# Designing a nanobody against Enhancer of rudimentary homolog

The surface to be covered on Enhancer of rudimentary homolog, from Plasmodiidae, comprises two helices, a strand and neighbouring loops, with a mixture of charged, polar and hydrophobic side chains. The binder is a 119-residue nanobody with three variable loops, CDR1, CDR2 and CDR3.

Target sequence: MNAGYSDVVLLVQFSRKIESRTFVEYNSLKLALNGICQLYEQAIKENDPSVQRITYNMNDLFLYIDNIQKMTIMLFHQPTWTYKPHDKKWIKQKLVEHIKDQIGQ

Starting nanobody: EVQLVESGGGVVQPGGSLRLSCAASGFTDSIQSMYWYRQAAGIERELIASIYTSGRKLYVDSVKGRFTISRDNSENTMYLQMNSLRAEDTGLYYCAAQVLAGRKANEYWGQGTLVTVSS

Here is the predicted structure of the unmutated complex.
Amino acid sequence: MNAGYSDVVLLVQFSRKIESRTFVEYNSLKLALNGICQLYEQAIKENDPSVQRITYNMNDLFLYIDNIQKMTIMLFHQPTWTYKPHDKKWIKQKLVEHIKDQIGQ
Amino acid sequence: EVQLVESGGGVVQPGGSLRLSCAASGFTDSIQSMYWYRQAAGIERELIASIYTSGRKLYVDSVKGRFTISRDNSENTMYLQMNSLRAEDTGLYYCAAQVLAGRKANEYWGQGTLVTVSS
Repeated sequence: MNAGYSDVVLLVQFSRKIESRTFVEYNSLKLALNGICQLYEQAIKENDPSVQRITYNMNDLFLYIDNIQKMTIMLFHQPTWTYKPHDKKWIKQKLVEHIKDQIGQ
Repeated sequence: EVQLVESGGGVVQPGGSLRLSCAASGFTDSIQSMYWYRQAAGIERELIASIYTSGRKLYVDSVKGRFTISRDNSENTMYLQMNSLRAEDTGLYYCAAQVLAGRKANEYWGQGTLVTVSS
């Protein structure tokens, strides 16, 4: 993949303040979904630094996402040369599929 | 910039053990996650193990209990300890890293190391 274009952009607003907005560019949806898992895993470690093994179920991850003010995945659509926005509901569905693929289910 | 170099591949008998290494150069603070993939002849490359900065590890069912992924941050090296090897584990093993630089996450790949499990 050429580094000149990003196929996926994750937009996040962590709180009601506009200054809490950030974004991360990824070269694939798989990488973006991994990035969302890592956001949650880092929040767990910051909340309880004594945790040596991080485990969580999908409901825990979904609650974390729900507590974020806004989360959008933008997918680059090459036929129209535009980004298509996808909301938390779509993201949760893709996370289920993504984690099942990684564990062989 | 990132370079990944795999090593430790070779020929081993069924039931044997092998330890793969992936040396990363350039940036340890920017690595979010590292992966091992394998590719058997005529098959698409498959993810087999993941390790994240949180310490979380994931394995596919076919290697769970036999393979262990680990990372030594002081040497910027990831390892795959492979035990109880089987003929179906034969293939080219790649390491990969997801790196966040500024606001862009990129994936970098090594060139692969060959593992052959044969009697």

Nothing here is measured: all structures and effects on binding are a model's predictions. Each variant is made from, and compared with, the current lead, the best design so far. Residues are numbered sequentially along each chain, not by an antibody scheme.

1. Introducing Q32Y is predicted to lower binding to the target. The swap replaces a flexible amide in CDR1 with an aromatic ring. Neither the starting nanobody nor the variant can be placed reliably on the target, so contacts cannot explain the loss. The starting design remains the current lead.

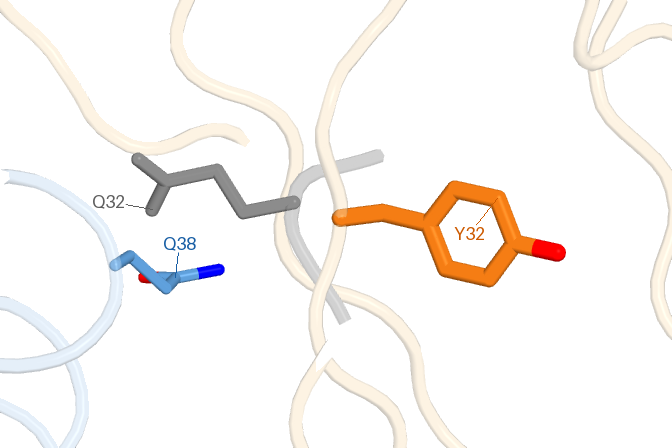
Q32Y is shown near target Q38, with the old side chain in gray, the new one in orange and the target residue in blue. Each close-up shows one of several predicted models, with close polar atoms joined by dashes; only those that persist from model to model count as bonds in the text.

2. For Y35G+Y52F+A105G, the model output is impaired binding. CDR1 loses a ring, CDR2 a hydroxyl and CDR3 a methyl group. Two new glycines may loosen the backbone, but the binding mode stays uncertain and no single swap can be blamed.

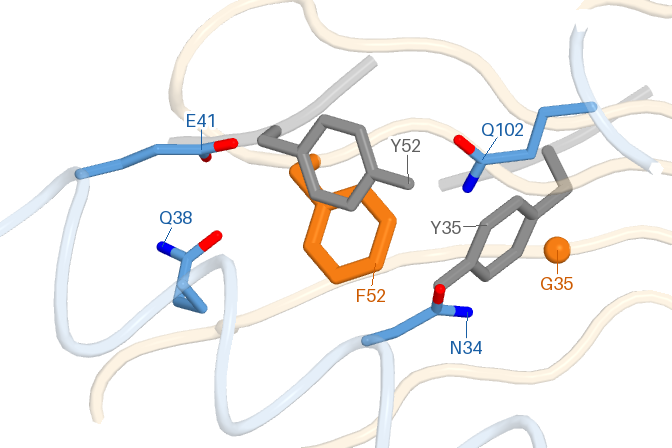
Y52F and Y35G are shown with target N34, Q38, E41 and Q102.

3. The computed binding call for S50D+R103F+K104F is a loss. An acid enters CDR2 while two basic CDR3 residues become aromatic, making the binder more negative and that loop more hydrophobic. No dependable interface emerges, and the swaps are dropped.

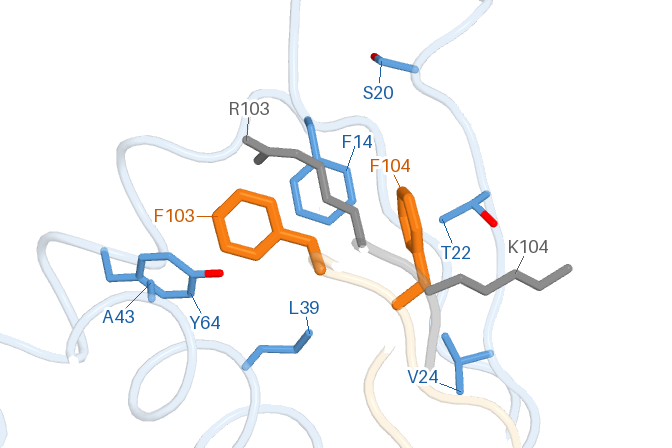
R103F and K104F are shown with target F14, S20, T22, V24, L39, A43 and Y64, the old binder laid onto the new pose.

4. Introducing A105F is expected to weaken binding. This lone swap shows that phenylalanine fares worse than alanine at this CDR3 position, although without a settled binding mode the cause is unknown.

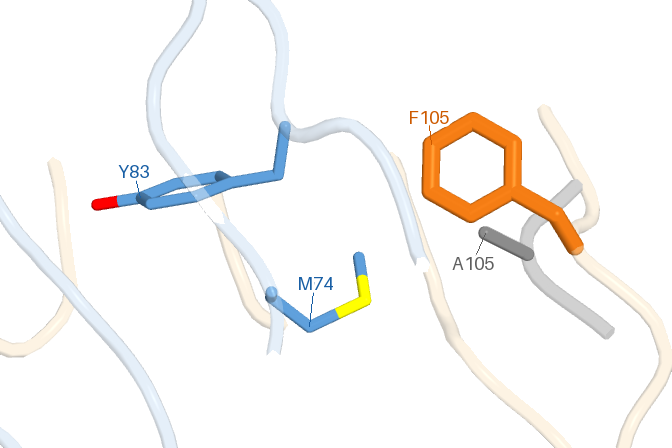
A105F is shown with target M74 and Y83, the old binder laid onto the new pose.

5. The model returns impaired binding for L58T+A105F+E107L. The same phenylalanine now comes with a smaller, more polar residue in CDR2 and a leucine in place of a CDR3 acid. These additions do not rescue it, and the nanobody's position is still unresolved.

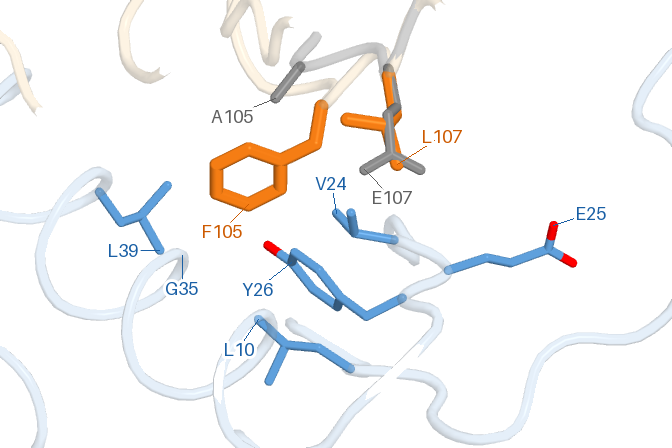
A105F and E107L are shown with target L10, V24, E25, Y26, G35 and L39, the old binder laid onto the new pose.

6. For Q32R+Y59H+A105L, the call is a predicted loss of binding. The variant adds a positive charge to CDR1, shrinks a CDR2 ring and enlarges a CDR3 side chain. There are no trustworthy contacts to compare, and the starting design stays in the lead.

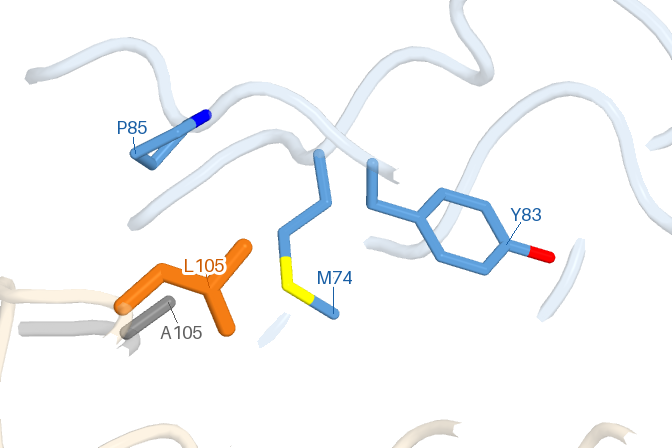
A105L is shown with target M74, Y83 and P85, the old binder laid onto the new pose.

7. Introducing S54L is predicted to raise binding. With leucine replacing a small polar residue in CDR2, the nanobody takes up a defined position. Binder L54 rests against target E41, Q42 and K45, all on one helix. These residues have polar tips but hydrocarbon stems, which plausibly give leucine a surface that serine cannot use. This variant becomes the current lead.

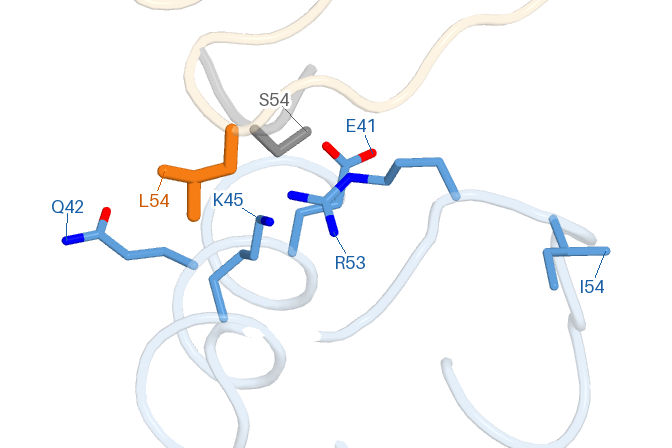
S54L is shown with target E41, Q42, K45, R53 and I54.

8. The model output for L54I+R56M+K57I is greatly improved binding. Binder I54 still touches target E41 and K45, but leaves Q42 for target I44, Q52 and I54. Its backbone forms hydrogen bonds to target E41 and to the backbone of target I54. Binder R56 had a salt bridge to target E41; methionine gives this up, stays against target Y56 and adds target C37. Binder position 57 only grazes target R53 before and after. Elsewhere, binder S50 gains a hydrogen bond to target Q102, binder Y52 meets target C37, and the backbone of binder T53 bonds to target E41. CDR2 appears to fit more closely between helix and loop, though the credit cannot be divided among the swaps. All three pass into the new lead.

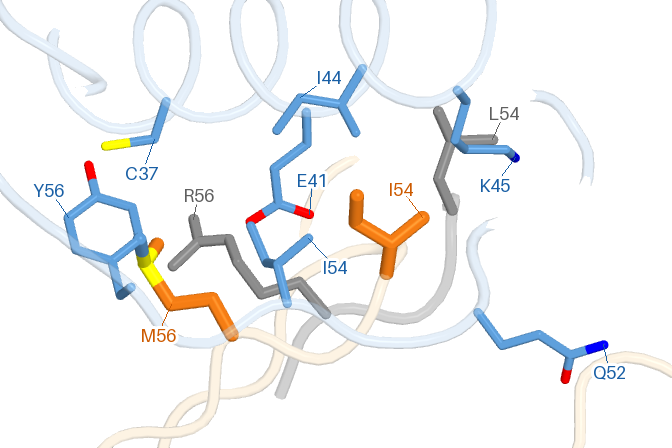
L54I and R56M are shown with target C37, E41, I44, K45, Q52, I54 and Y56.

9. The computed binding call for T53I+I57T+L58F is a loss. Binder I53 keeps the contact with target Q38 and the backbone bond to target E41, but lacks the hydroxyl with which threonine also bonded to that acid. Binder positions 57 and 58 keep their partners, and binder Q32 gains a hydrogen bond to target Q38. The missing hydroxyl is a plausible cause, though it is not isolated here. Variant 8 remains the lead.

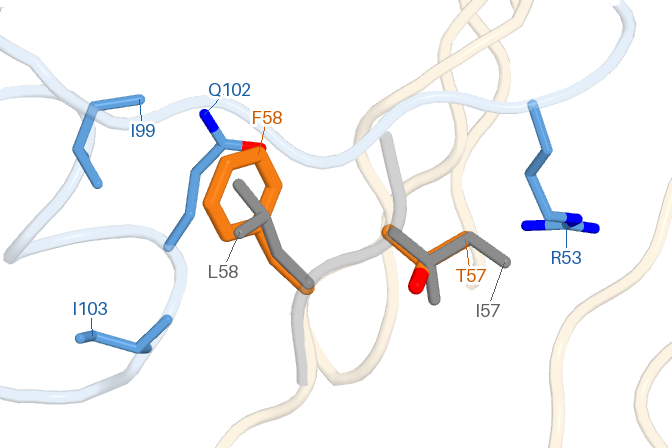
L58F and I57T are shown with target R53, I99, Q102 and I103.

10. Introducing L58Y+R103L+A105T is expected to lower binding sharply. In the lead, binder L58 lies against target I99, Q102 and I103. Binder R103 and A105 both pair with the backbone of target E25, while touching target F23 and Y26 respectively. The variant has no reliable placement. Disturbing the helix contact, the strand pairing or both could account for this, and none of the swaps is kept.

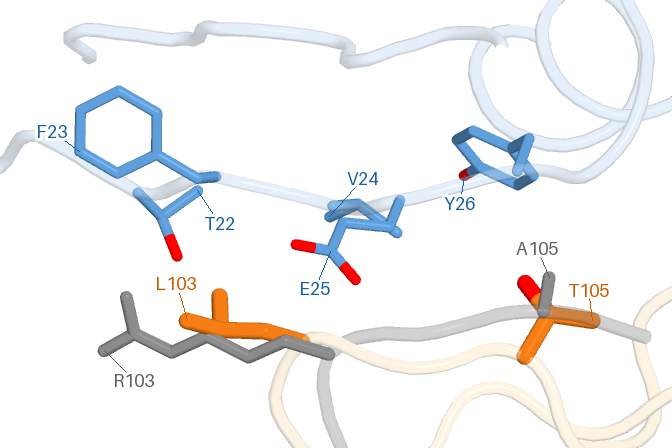
R103L and A105T are shown with target T22, F23, V24, E25 and Y26.

11. For Y59V, the model reports impaired binding. Binder Y59 only brushes target Q102 and I103, and valine makes no lasting contact. The effect spreads, however: binder L47 parts from target Q102, and binder L58 from target I99. Tyrosine may help position its neighbours while contributing little contact itself, and the lead retains it.

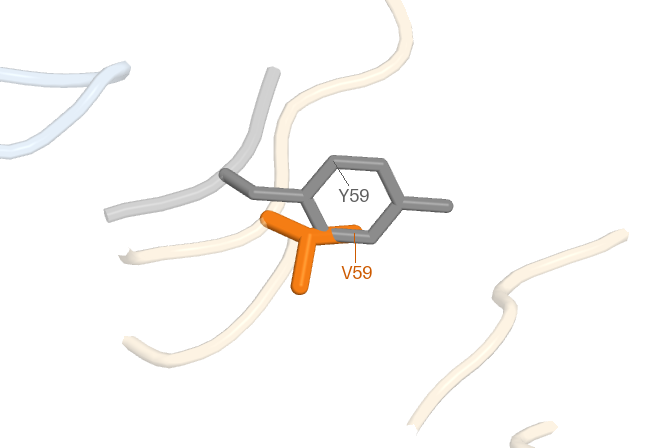
Y59V is shown with no target residue close enough to be drawn.

12. The binding call for S33D+S50T+I54T is a large predicted loss. An acid replaces binder S33, which skims target N34, and a methyl group is added to binder S50, which bonds to target Q102. At binder position 54, threonine keeps isoleucine's branching but brings a hydroxyl to a site lined partly by target I44 and I54. Any of these could be costly; the binding mode becomes too uncertain to say which.

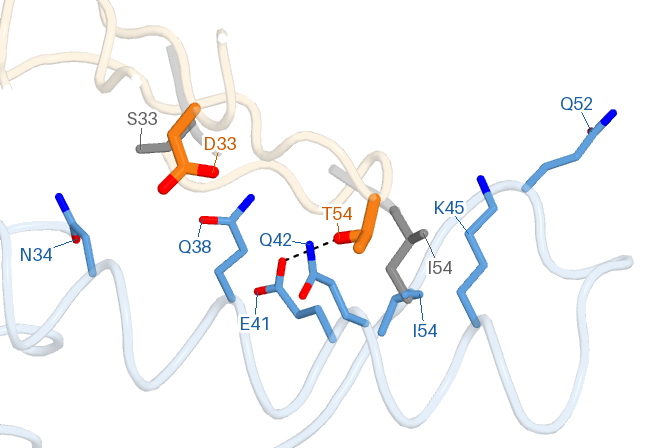
I54T and S33D are shown with target N34, Q38, E41, Q42, K45, Q52 and I54.

13. Introducing A105N is predicted to weaken binding greatly. Like alanine, asparagine pairs with the backbone of target E25 and touches target Y26. The differences lie farther away: binder S50 loses its bond to target Q102, binder I54 its packing with target I54, and binder L58 its contact with target I99. New contacts from binder S33 and Y52 to target Q38 do not compensate. The larger, polar side chain may shift the whole nanobody, and alanine stays.

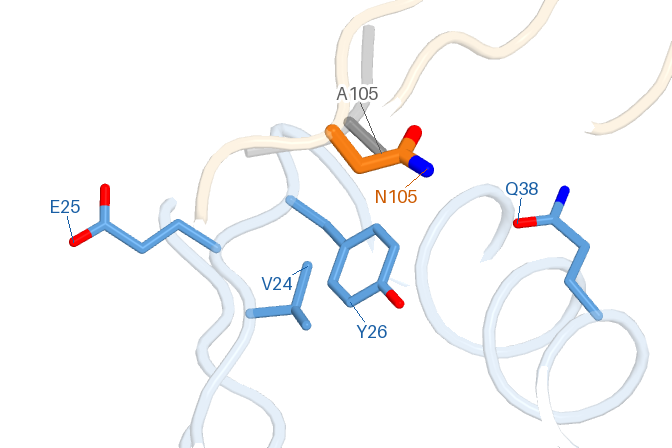
A105N is shown with target V24, E25, Y26 and Q38.

14. The model output for Y59W is impaired binding. Where tyrosine made only glancing contact, tryptophan settles against target I99, Q102 and I103. Yet the hydrogen bonds from the side chains of binder S50 and T53, to target Q102 and E41 respectively, disappear, and binder M56 trades target C37 for R53. The larger ring seems to win its packing at the expense of the rest of CDR2. The lead is unchanged.

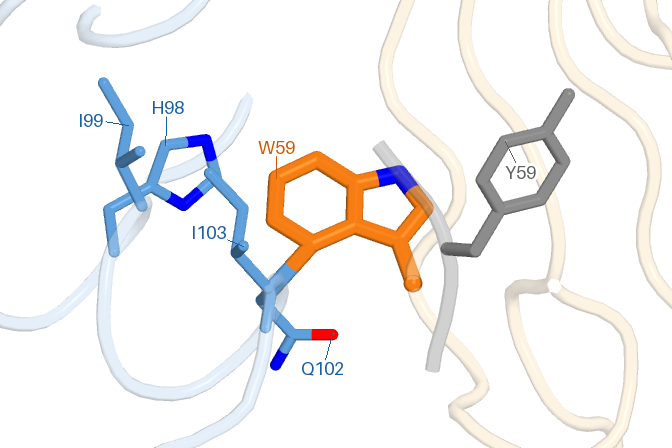
Y59W is shown with target H98, I99, Q102 and I103.

15. For I54V+Q98H+L100Y, the computed call is a large loss of binding. Valine removes one carbon from the closely packed binder I54. Histidine replaces binder Q98, which bonds to target N34 and the backbone of target L31, and a ring may not reproduce that geometry. Binder L100 had only a faint contact with target V24. The variant cannot be placed with confidence, so the three effects remain entangled.

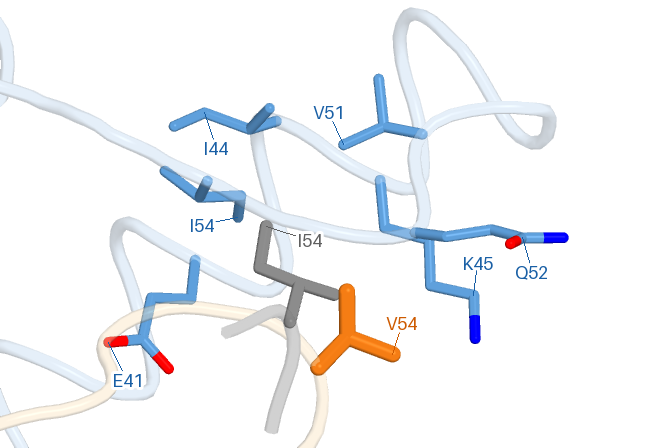
I54V is shown with target E41, I44, K45, V51, Q52 and I54.

16. Introducing I54F is expected to lower binding steeply. Binder F54 keeps the backbone bond to target E41 but lies against target E41, Q42 and K45, as leucine did. Contacts with target I44, Q52 and I54 vanish, including the backbone pairing. Binder T53 loses its side-chain bond to target E41, and binder L58 leaves target I99. Binder Y52 gains target Q38, and binder D61 pairs with the backbone of target I103. The ring probably fits poorly between helix and loop, and the swap is discarded.

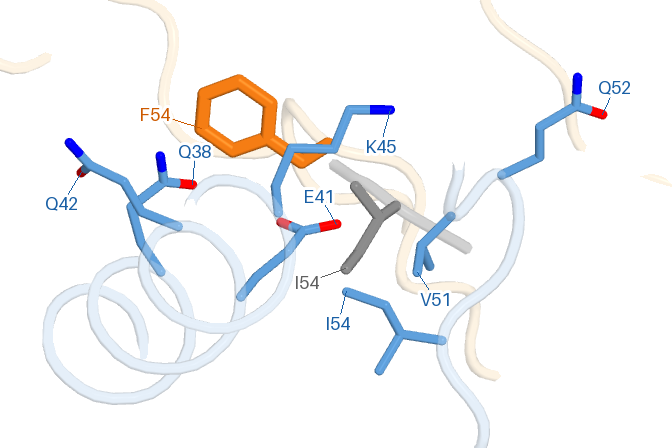
I54F is shown with target Q38, E41, Q42, K45, V51, Q52 and I54.

17. For I54Y, the model returns severely impaired binding. Tyrosine preserves both backbone bonds and still touches target K45 and I54, but no longer packs with target E41, I44 or Q52. Binder T53 again loses its side-chain bond to target E41. Binder Y35 gains packing with target N34, and binder K104 a hydrogen bond to target S6. The backbone bonds at this position appear insufficient without a side chain of matching shape.

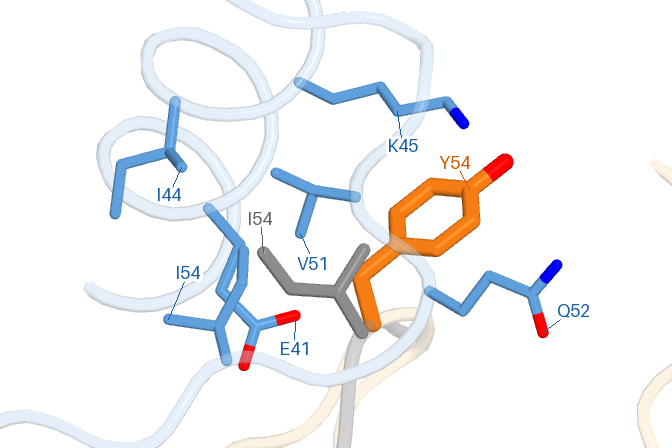
I54Y is shown with target E41, I44, K45, V51, Q52 and I54.

The best design overall is variant 8, which differs from the start by S54I+R56M+K57I. Its predicted binding is far better than that of the starting nanobody, and its interface is modelled with confidence.

Final nanobody: EVQLVESGGGVVQPGGSLRLSCAASGFTDSIQSMYWYRQAAGIERELIASIYTIGMILYVDSVKGRFTISRDNSENTMYLQMNSLRAEDTGLYYCAAQVLAGRKANEYWGQGTLVTVSS

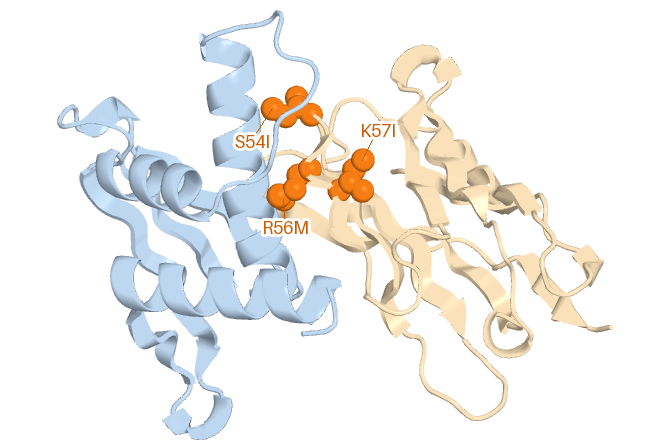
The final complex is shown with the target in pale blue, the binder in pale orange and the side chains that differ from the start as orange spheres.

Against this target, the predictions favor a CDR2 that combines hydrophobic packing with well-placed hydrogen bonds. Binder position 54 prefers isoleucine, which spans the target's helix and loop while its backbone pairs with target I54. Methionine at binder position 56 covers target C37 and Y56, though its benefit is never isolated, and I57 makes little contact. The hydroxyl-bearing binder residues S50, Y52 and T53 supply bonds to target Q102, N34 and E41, while the aliphatic binder residues L47, L58 and V60 cover the target's last helix.

The favored design also keeps its original CDR3. Binder R103 and the small A105 pair with the target strand at E25, and the amide residue Q98 bonds to target L31 and N34. The acidic binder E107 forms a salt bridge with target K30, and binder Y35 and Y37 add hydrogen bonds to target N34 and K30.

The clearest binder changes to avoid are phenylalanine or tyrosine at position 54, asparagine or phenylalanine at 105, and valine or tryptophan at 59. Valine and threonine at 54 are also suspect, but appear only alongside other swaps. More broadly, the predictions favor preserving the bonds to target E41 and Q102 over gaining new contacts at their expense.